The target is an OmpA family protein from Alphaproteobacteria, possibly a single domain of it. The site combines a helical face with neighbouring strands and loops, and presents both hydrophobic and charged side chains. All structures and changes in binding described here are computed, not measured.

Target sequence: MVNNAVNNARNCGVASVQIDGHTDTSGSATYNQGLSERRARAVRDEMVRLGVPTGSISLNAFGQTQLAVQTRDGVREPLNRRAEVRMDLR

The binder is a nanobody with this starting sequence: QVQLQESGGGLVQPGGSLRLSCAASGGTGIDLLMSWVRQAPGEGREWVSSIASANGRTFYADSVKGRFTIARDNVKNTLYLLMDSLKSDDTAVYYCAKLVLTEDDNVYVHWGQGTQVTVSS

Numbering is sequential along each chain and follows no antibody scheme. Mutations are always in the binder, and each variant is made from and compared with the best design so far, the incumbent.

The first variant changes D to L at position 105, in CDR3, where the aspartate forms a salt bridge with target R39. It comes out behind in the prediction. No reliable pose emerges, but losing the charge pair is a plausible cause.

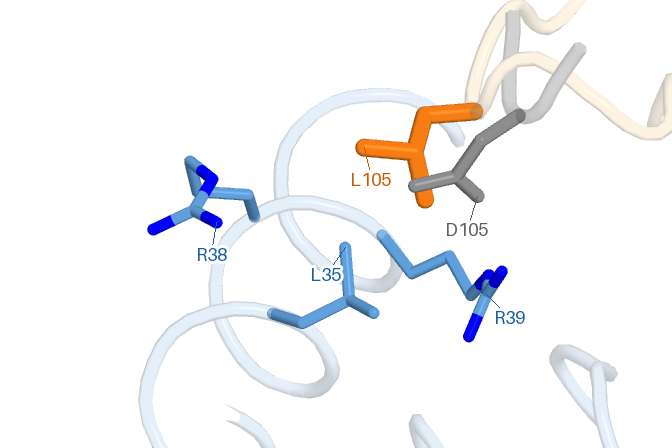
D to L at position 105, with the old side chain gray, the new one orange, and target L35, R38 and R39 blue. These views use one predicted model apiece and draw its polar contacts as dashes; the description keeps to bonds found in a majority of the models.

In CDR1, L to Y at position 32 replaces a side chain resting against target V43 and A83. Predicted affinity falls sharply. The binder cannot be placed with confidence, and the aromatic ring may be too large for this space between helix and strand.

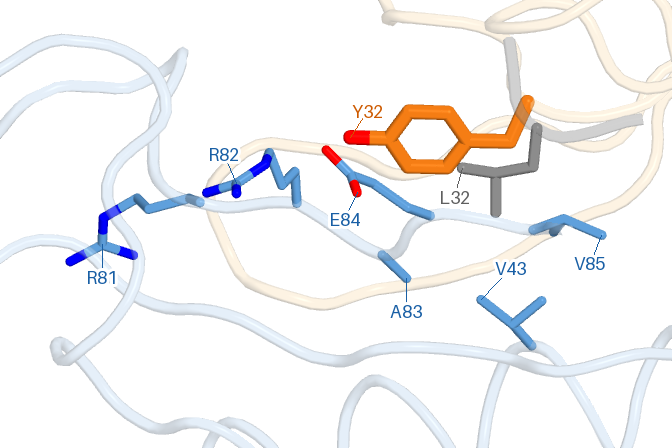
L to Y at position 32, with target V43, A83 and V85.

Two CDR2 mutations come together, A to N at position 52 and N to D at position 55. Both original residues graze target V85, and the asparagine also grazes target R86. The pair is predicted to be damaging. Binder N52 hydrogen-bonds to the backbone of target V85, while D55 finds no stable partner. The binder shifts, gaining a contact with target R86 but losing CDR1 contacts with target R82 and V43, which may outweigh the new bond.

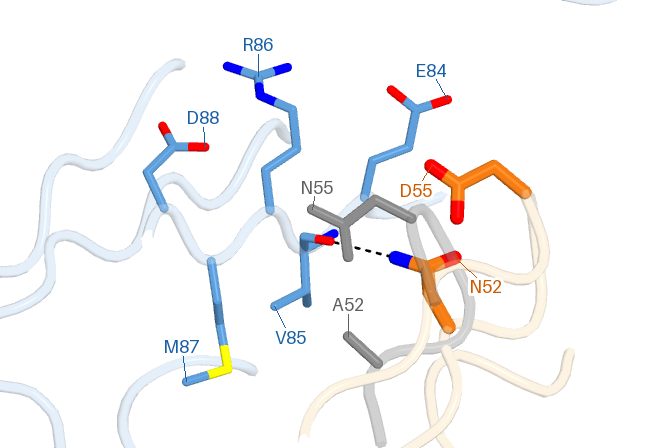
A to N at position 52 and N to D at position 55, with target V85, R86 and M87.

S to K at position 35 is paired with F to L at position 59. The serine just reaches target L50, and the phenylalanine lies against target M87. This variant comes out far behind in the prediction and has no dependable pose. A charge near hydrophobic surface or the loss of aromatic packing could be responsible.

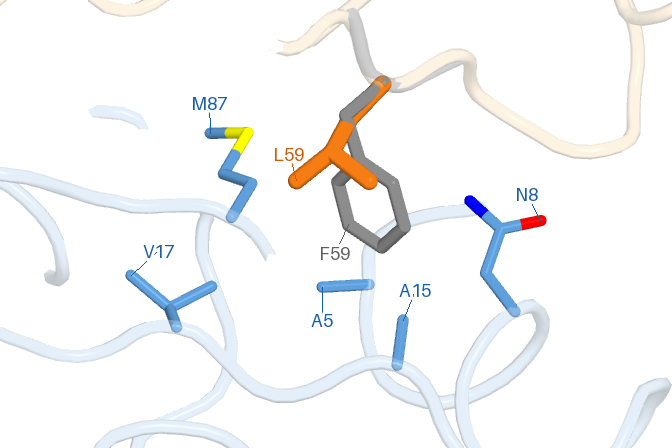
F to L at position 59, overlaid on the earlier design's pose, with target A15, V17 and M87.

N to D at position 55 returns alongside V to T at position 109. The asparagine lightly contacts target V85 and R86, and the CDR3 valine touches target E46 and L50. Predicted affinity rises, and both mutations enter the incumbent. Binder D55 now lies against target R86, and T109 hydrogen-bonds to target E46. Both seem suited to their charged neighbours, though neither can be credited alone.

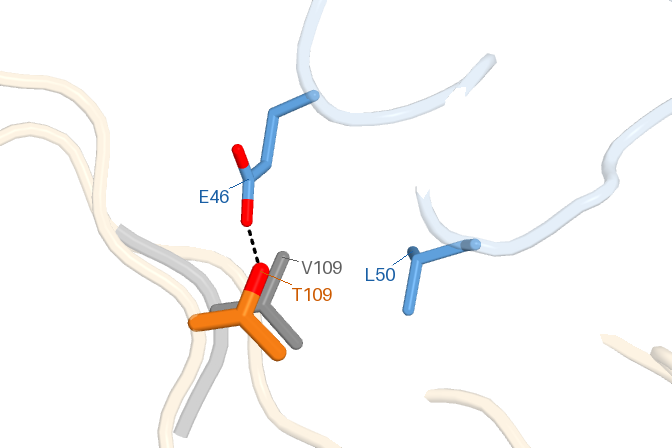
V to T at position 109, with target E46 and L50.

The next variant combines A to R at position 54, which contacts target E84, with T to S at position 109, which packs against and hydrogen-bonds to target E46. The pair is predicted to be tolerated, with no clear gain, so the incumbent stays. Binder R54 forms a salt bridge with target E84 but approaches the like charge of target R86, which loses its contact with binder D55. The serine keeps only the hydrogen bond. Gains and losses may cancel.

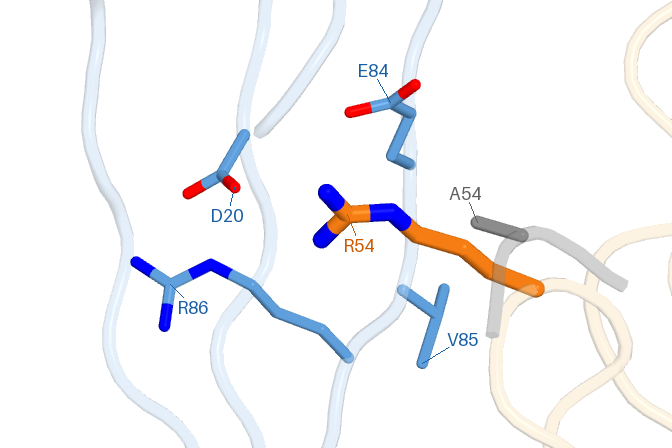
A to R at position 54, with target E84 and R86.

I to S at position 30 removes a CDR1 side chain that leans on target R82. The variant comes out ahead in the prediction and becomes the incumbent. The serine makes no lasting contact, while binder T109 gains a backbone hydrogen bond to target E46. The binder may settle differently, but the local contacts do not explain the gain.

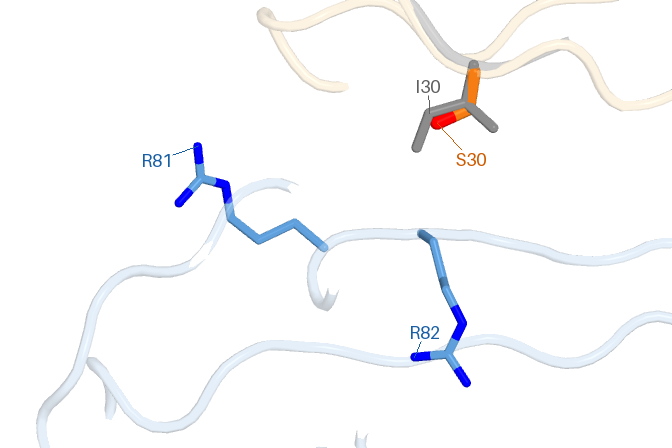
I to S at position 30, with target R81 and R82.

L to K at position 32 alters the leucine lying against target V43. Predicted affinity falls. The lysine contacts target A83 and hydrogen-bonds to its backbone, and binder L99 reaches target M47. These gains probably do not repay the cost of placing a charge in hydrophobic surroundings.

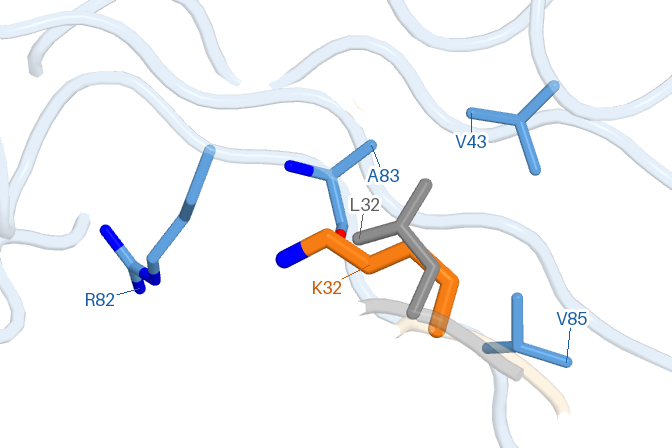
L to K at position 32, with target V43, A83 and V85.

L to F at position 33 accompanies V to Y at position 107. The leucine touches target M47, and the valine sits on target A42, V43 and E46. Together they are predicted to be severely damaging. Binder F33 spreads across target M47, L50, V52 and V85, while Y107 hydrogen-bonds to target R39 but leaves V43 and E46. Binder T109 loses its backbone hydrogen bond. Despite the added contacts, either ring may disturb the fit against the helix.

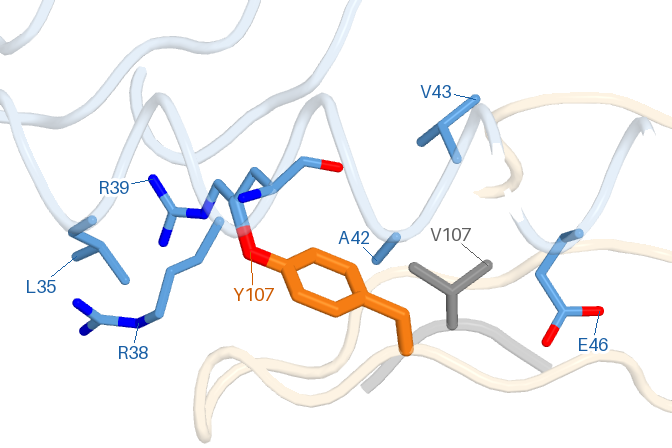
V to Y at position 107, with target R39, A42, V43 and E46.

In CDR3, L to H at position 99 changes a residue packed against target E46. The prediction puts this variant behind. The histidine contacts target L50 instead, binder L33 loses target M47, and binder T109 loses part of its hold on target E46. The polar ring appears to unsettle nearby packing.

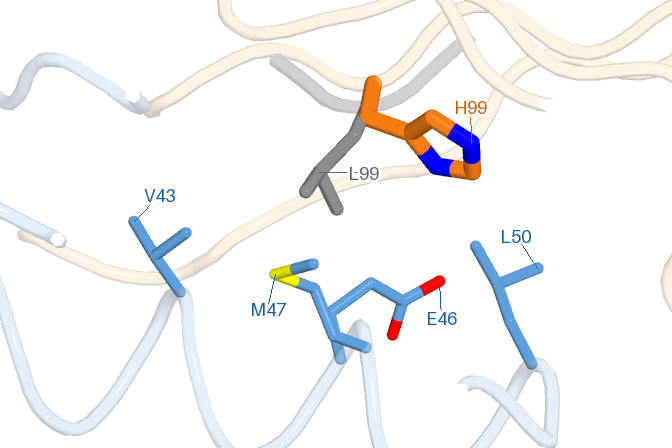
L to H at position 99, with target E46, M47 and L50.

V to R at position 107 exchanges the valine that covers target A42, V43 and E46. Predicted affinity falls steeply. The arginine retains only A42 of these and forms a salt bridge with target D45, while binder E103 pairs with target R81. Packing against target V17 and R82 is also lost, suggesting that the new charge pairs cannot replace a close fit.

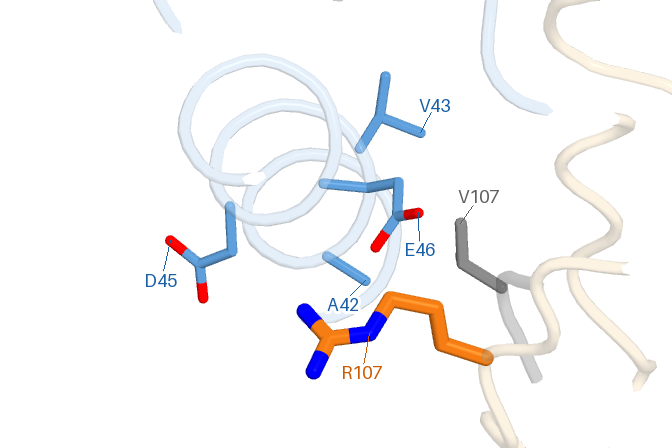
V to R at position 107, with target A42, V43, D45 and E46.

D to V at position 55 replaces an aspartate that, in this incumbent, contacts target R86 and hydrogen-bonds to the backbone of target M87. The mutation is predicted to be damaging. Valine only brushes M87, and binder R57 also loses its bond to that backbone. This strand seems to favor a polar partner here.

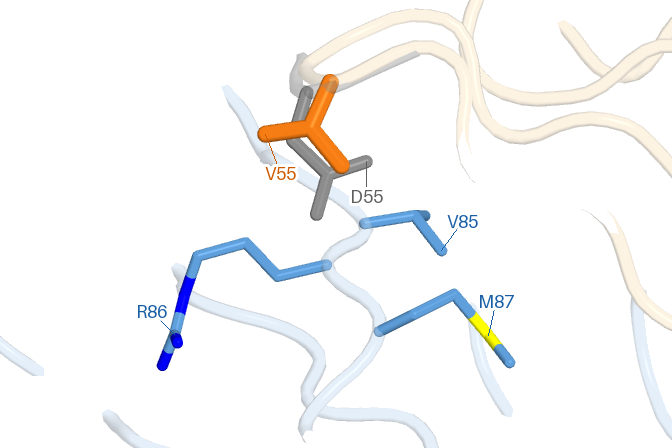
D to V at position 55, with target V85, R86 and M87.

Another variant joins L to I at position 32, which touches target V43, with N to R at position 106, which has no consistent target contact. It comes out ahead in the prediction, and both mutations are carried forward. Isoleucine reaches target V43, A83 and V85, while the arginine remains unengaged, and binder R57 and T109 lose some contacts. A better fit of the branched isoleucine is plausible, although its effect is not isolated.

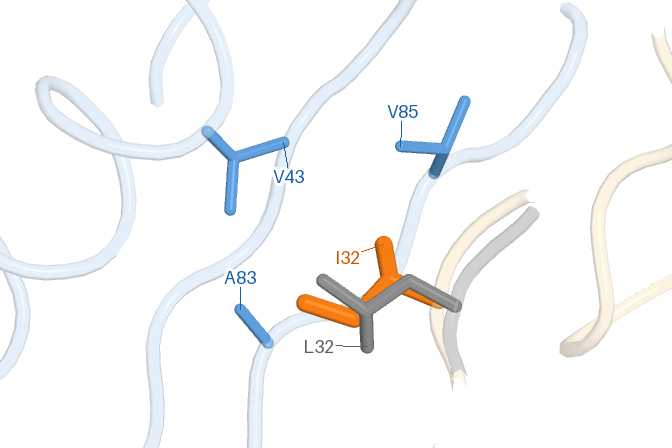
L to I at position 32, with target V43, A83 and V85.

S to W at position 50 is tested with V to R at position 107. The CDR2 serine scarcely meets target V52, and the valine rests on target A42, V43 and E46. A large fall in predicted affinity follows. Tryptophan contacts target V17, M47, V52 and V85, but the binder moves and the arginine has no stable partner. Since that arginine was already very costly alone, the effect of tryptophan is unresolved.

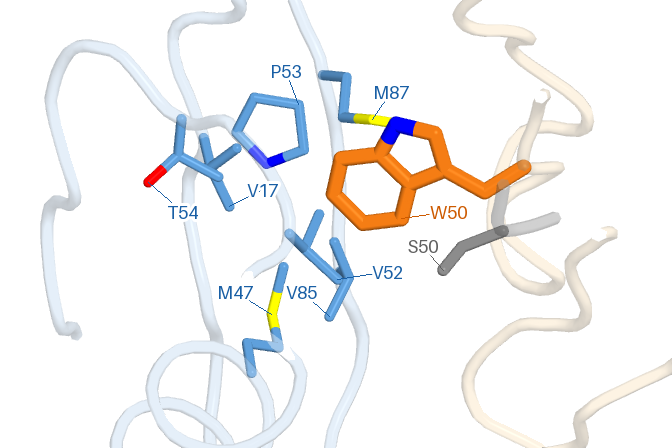
S to W at position 50, with target V17, M47, V52 and V85.

I to L at position 32 and D to N at position 55 restore two starting residues. The isoleucine touches target V43, A83 and V85, and the aspartate engages target R86 and the M87 backbone. This combination comes out behind in the prediction. Leucine no longer reaches V85, while asparagine keeps the aspartate's contacts without its charge. Reduced packing, weaker attraction to R86, or both could account for the result.

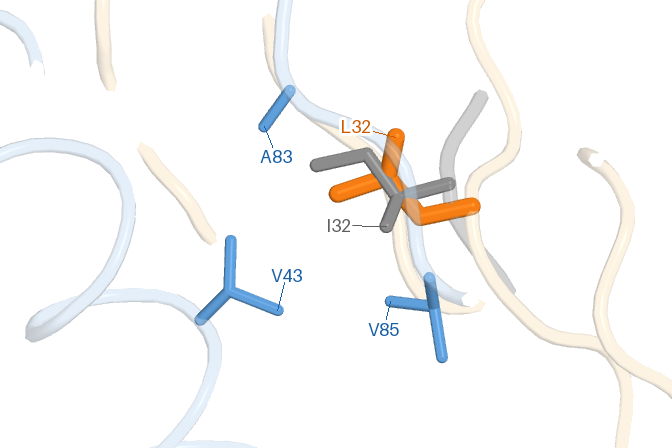
I to L at position 32, with target V43, A83 and V85.

A to M at position 52 and L to K at position 99 replace residues lying against target V85 and E46, respectively. The pair is predicted to be highly damaging. With no trustworthy pose the cause is uncertain, but methionine may crowd the strand, or lysine may fit the helix poorly despite the nearby negative charge.

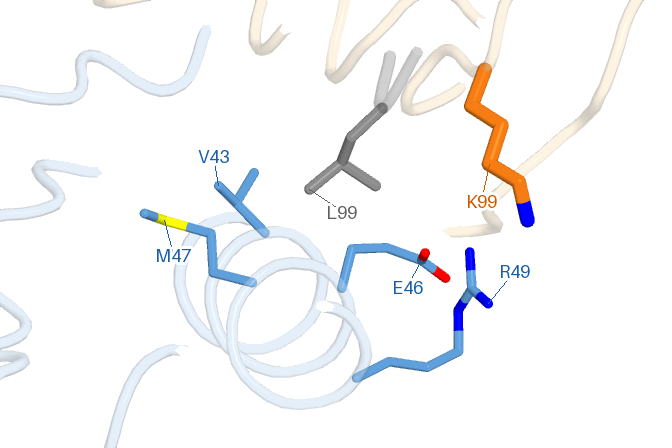
L to K at position 99, with target V43, E46, M47 and R49.

In CDR2, R to Y at position 57 changes a side chain that runs along target M87 and L89. Predicted affinity rises, making this variant the incumbent. Tyrosine contacts target V17 and M87, binder F59 trades target M87 for M47, and binder L33 gains target V85. An aromatic ring probably suits this hydrophobic patch better than a charged group.

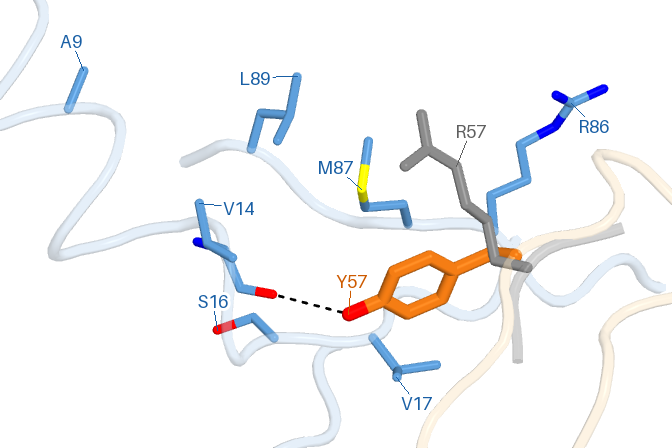
R to Y at position 57, with target V17, M87 and L89.

This last variant is the best overall and comes out far ahead of the starting design in the prediction, with a confidently modelled interface. Its new residues are S30, I32, D55, Y57, R106 and T109.

Final sequence: QVQLQESGGGLVQPGGSLRLSCAASGGTGSDILMSWVRQAPGEGREWVSSIASADGYTFYADSVKGRFTIARDNVKNTLYLLMDSLKSDDTAVYYCAKLVLTEDDRVYTHWGQGTQVTVSS

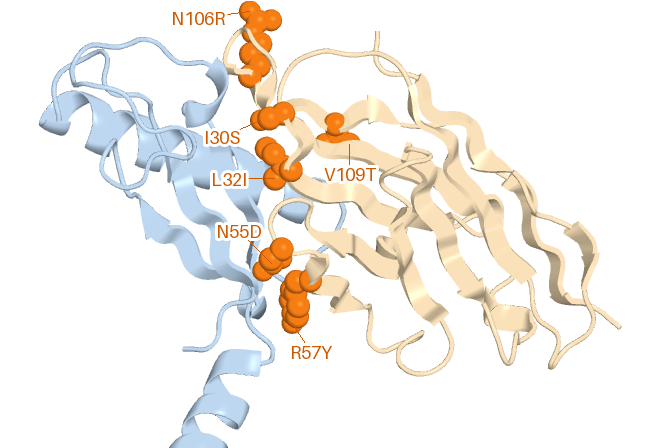
The final complex, with the target pale blue, the binder pale orange, and side chains that differ from the start as orange spheres.

The predictions favor a closely fitting hydrophobic centre. Compact, branched binder residues serve at two positions, I32 against target V43, A83 and V85, and V107 against target A42, V43 and E46, with leucines at binder positions 33 and 99 alongside. Aromatic binder residues Y57 and F59 cover target V17, M47, V52 and M87. Binder W47, L101 and W111 add packing but remain untested.

Around this centre, the predictions favor polar partners: binder D105 for target R39, D55 for target R86 and the M87 backbone, and a small hydroxyl side chain at binder position 109 for target E46. Serine is preferred to isoleucine at binder position 30. The changes to avoid are a large ring or positive charge at binder position 32, arginine at 107, histidine at 99, and hydrophobic replacements for the aspartates at 55 and 105. Extra contacts and salt bridges that come at the expense of the central packing bring no predicted gain.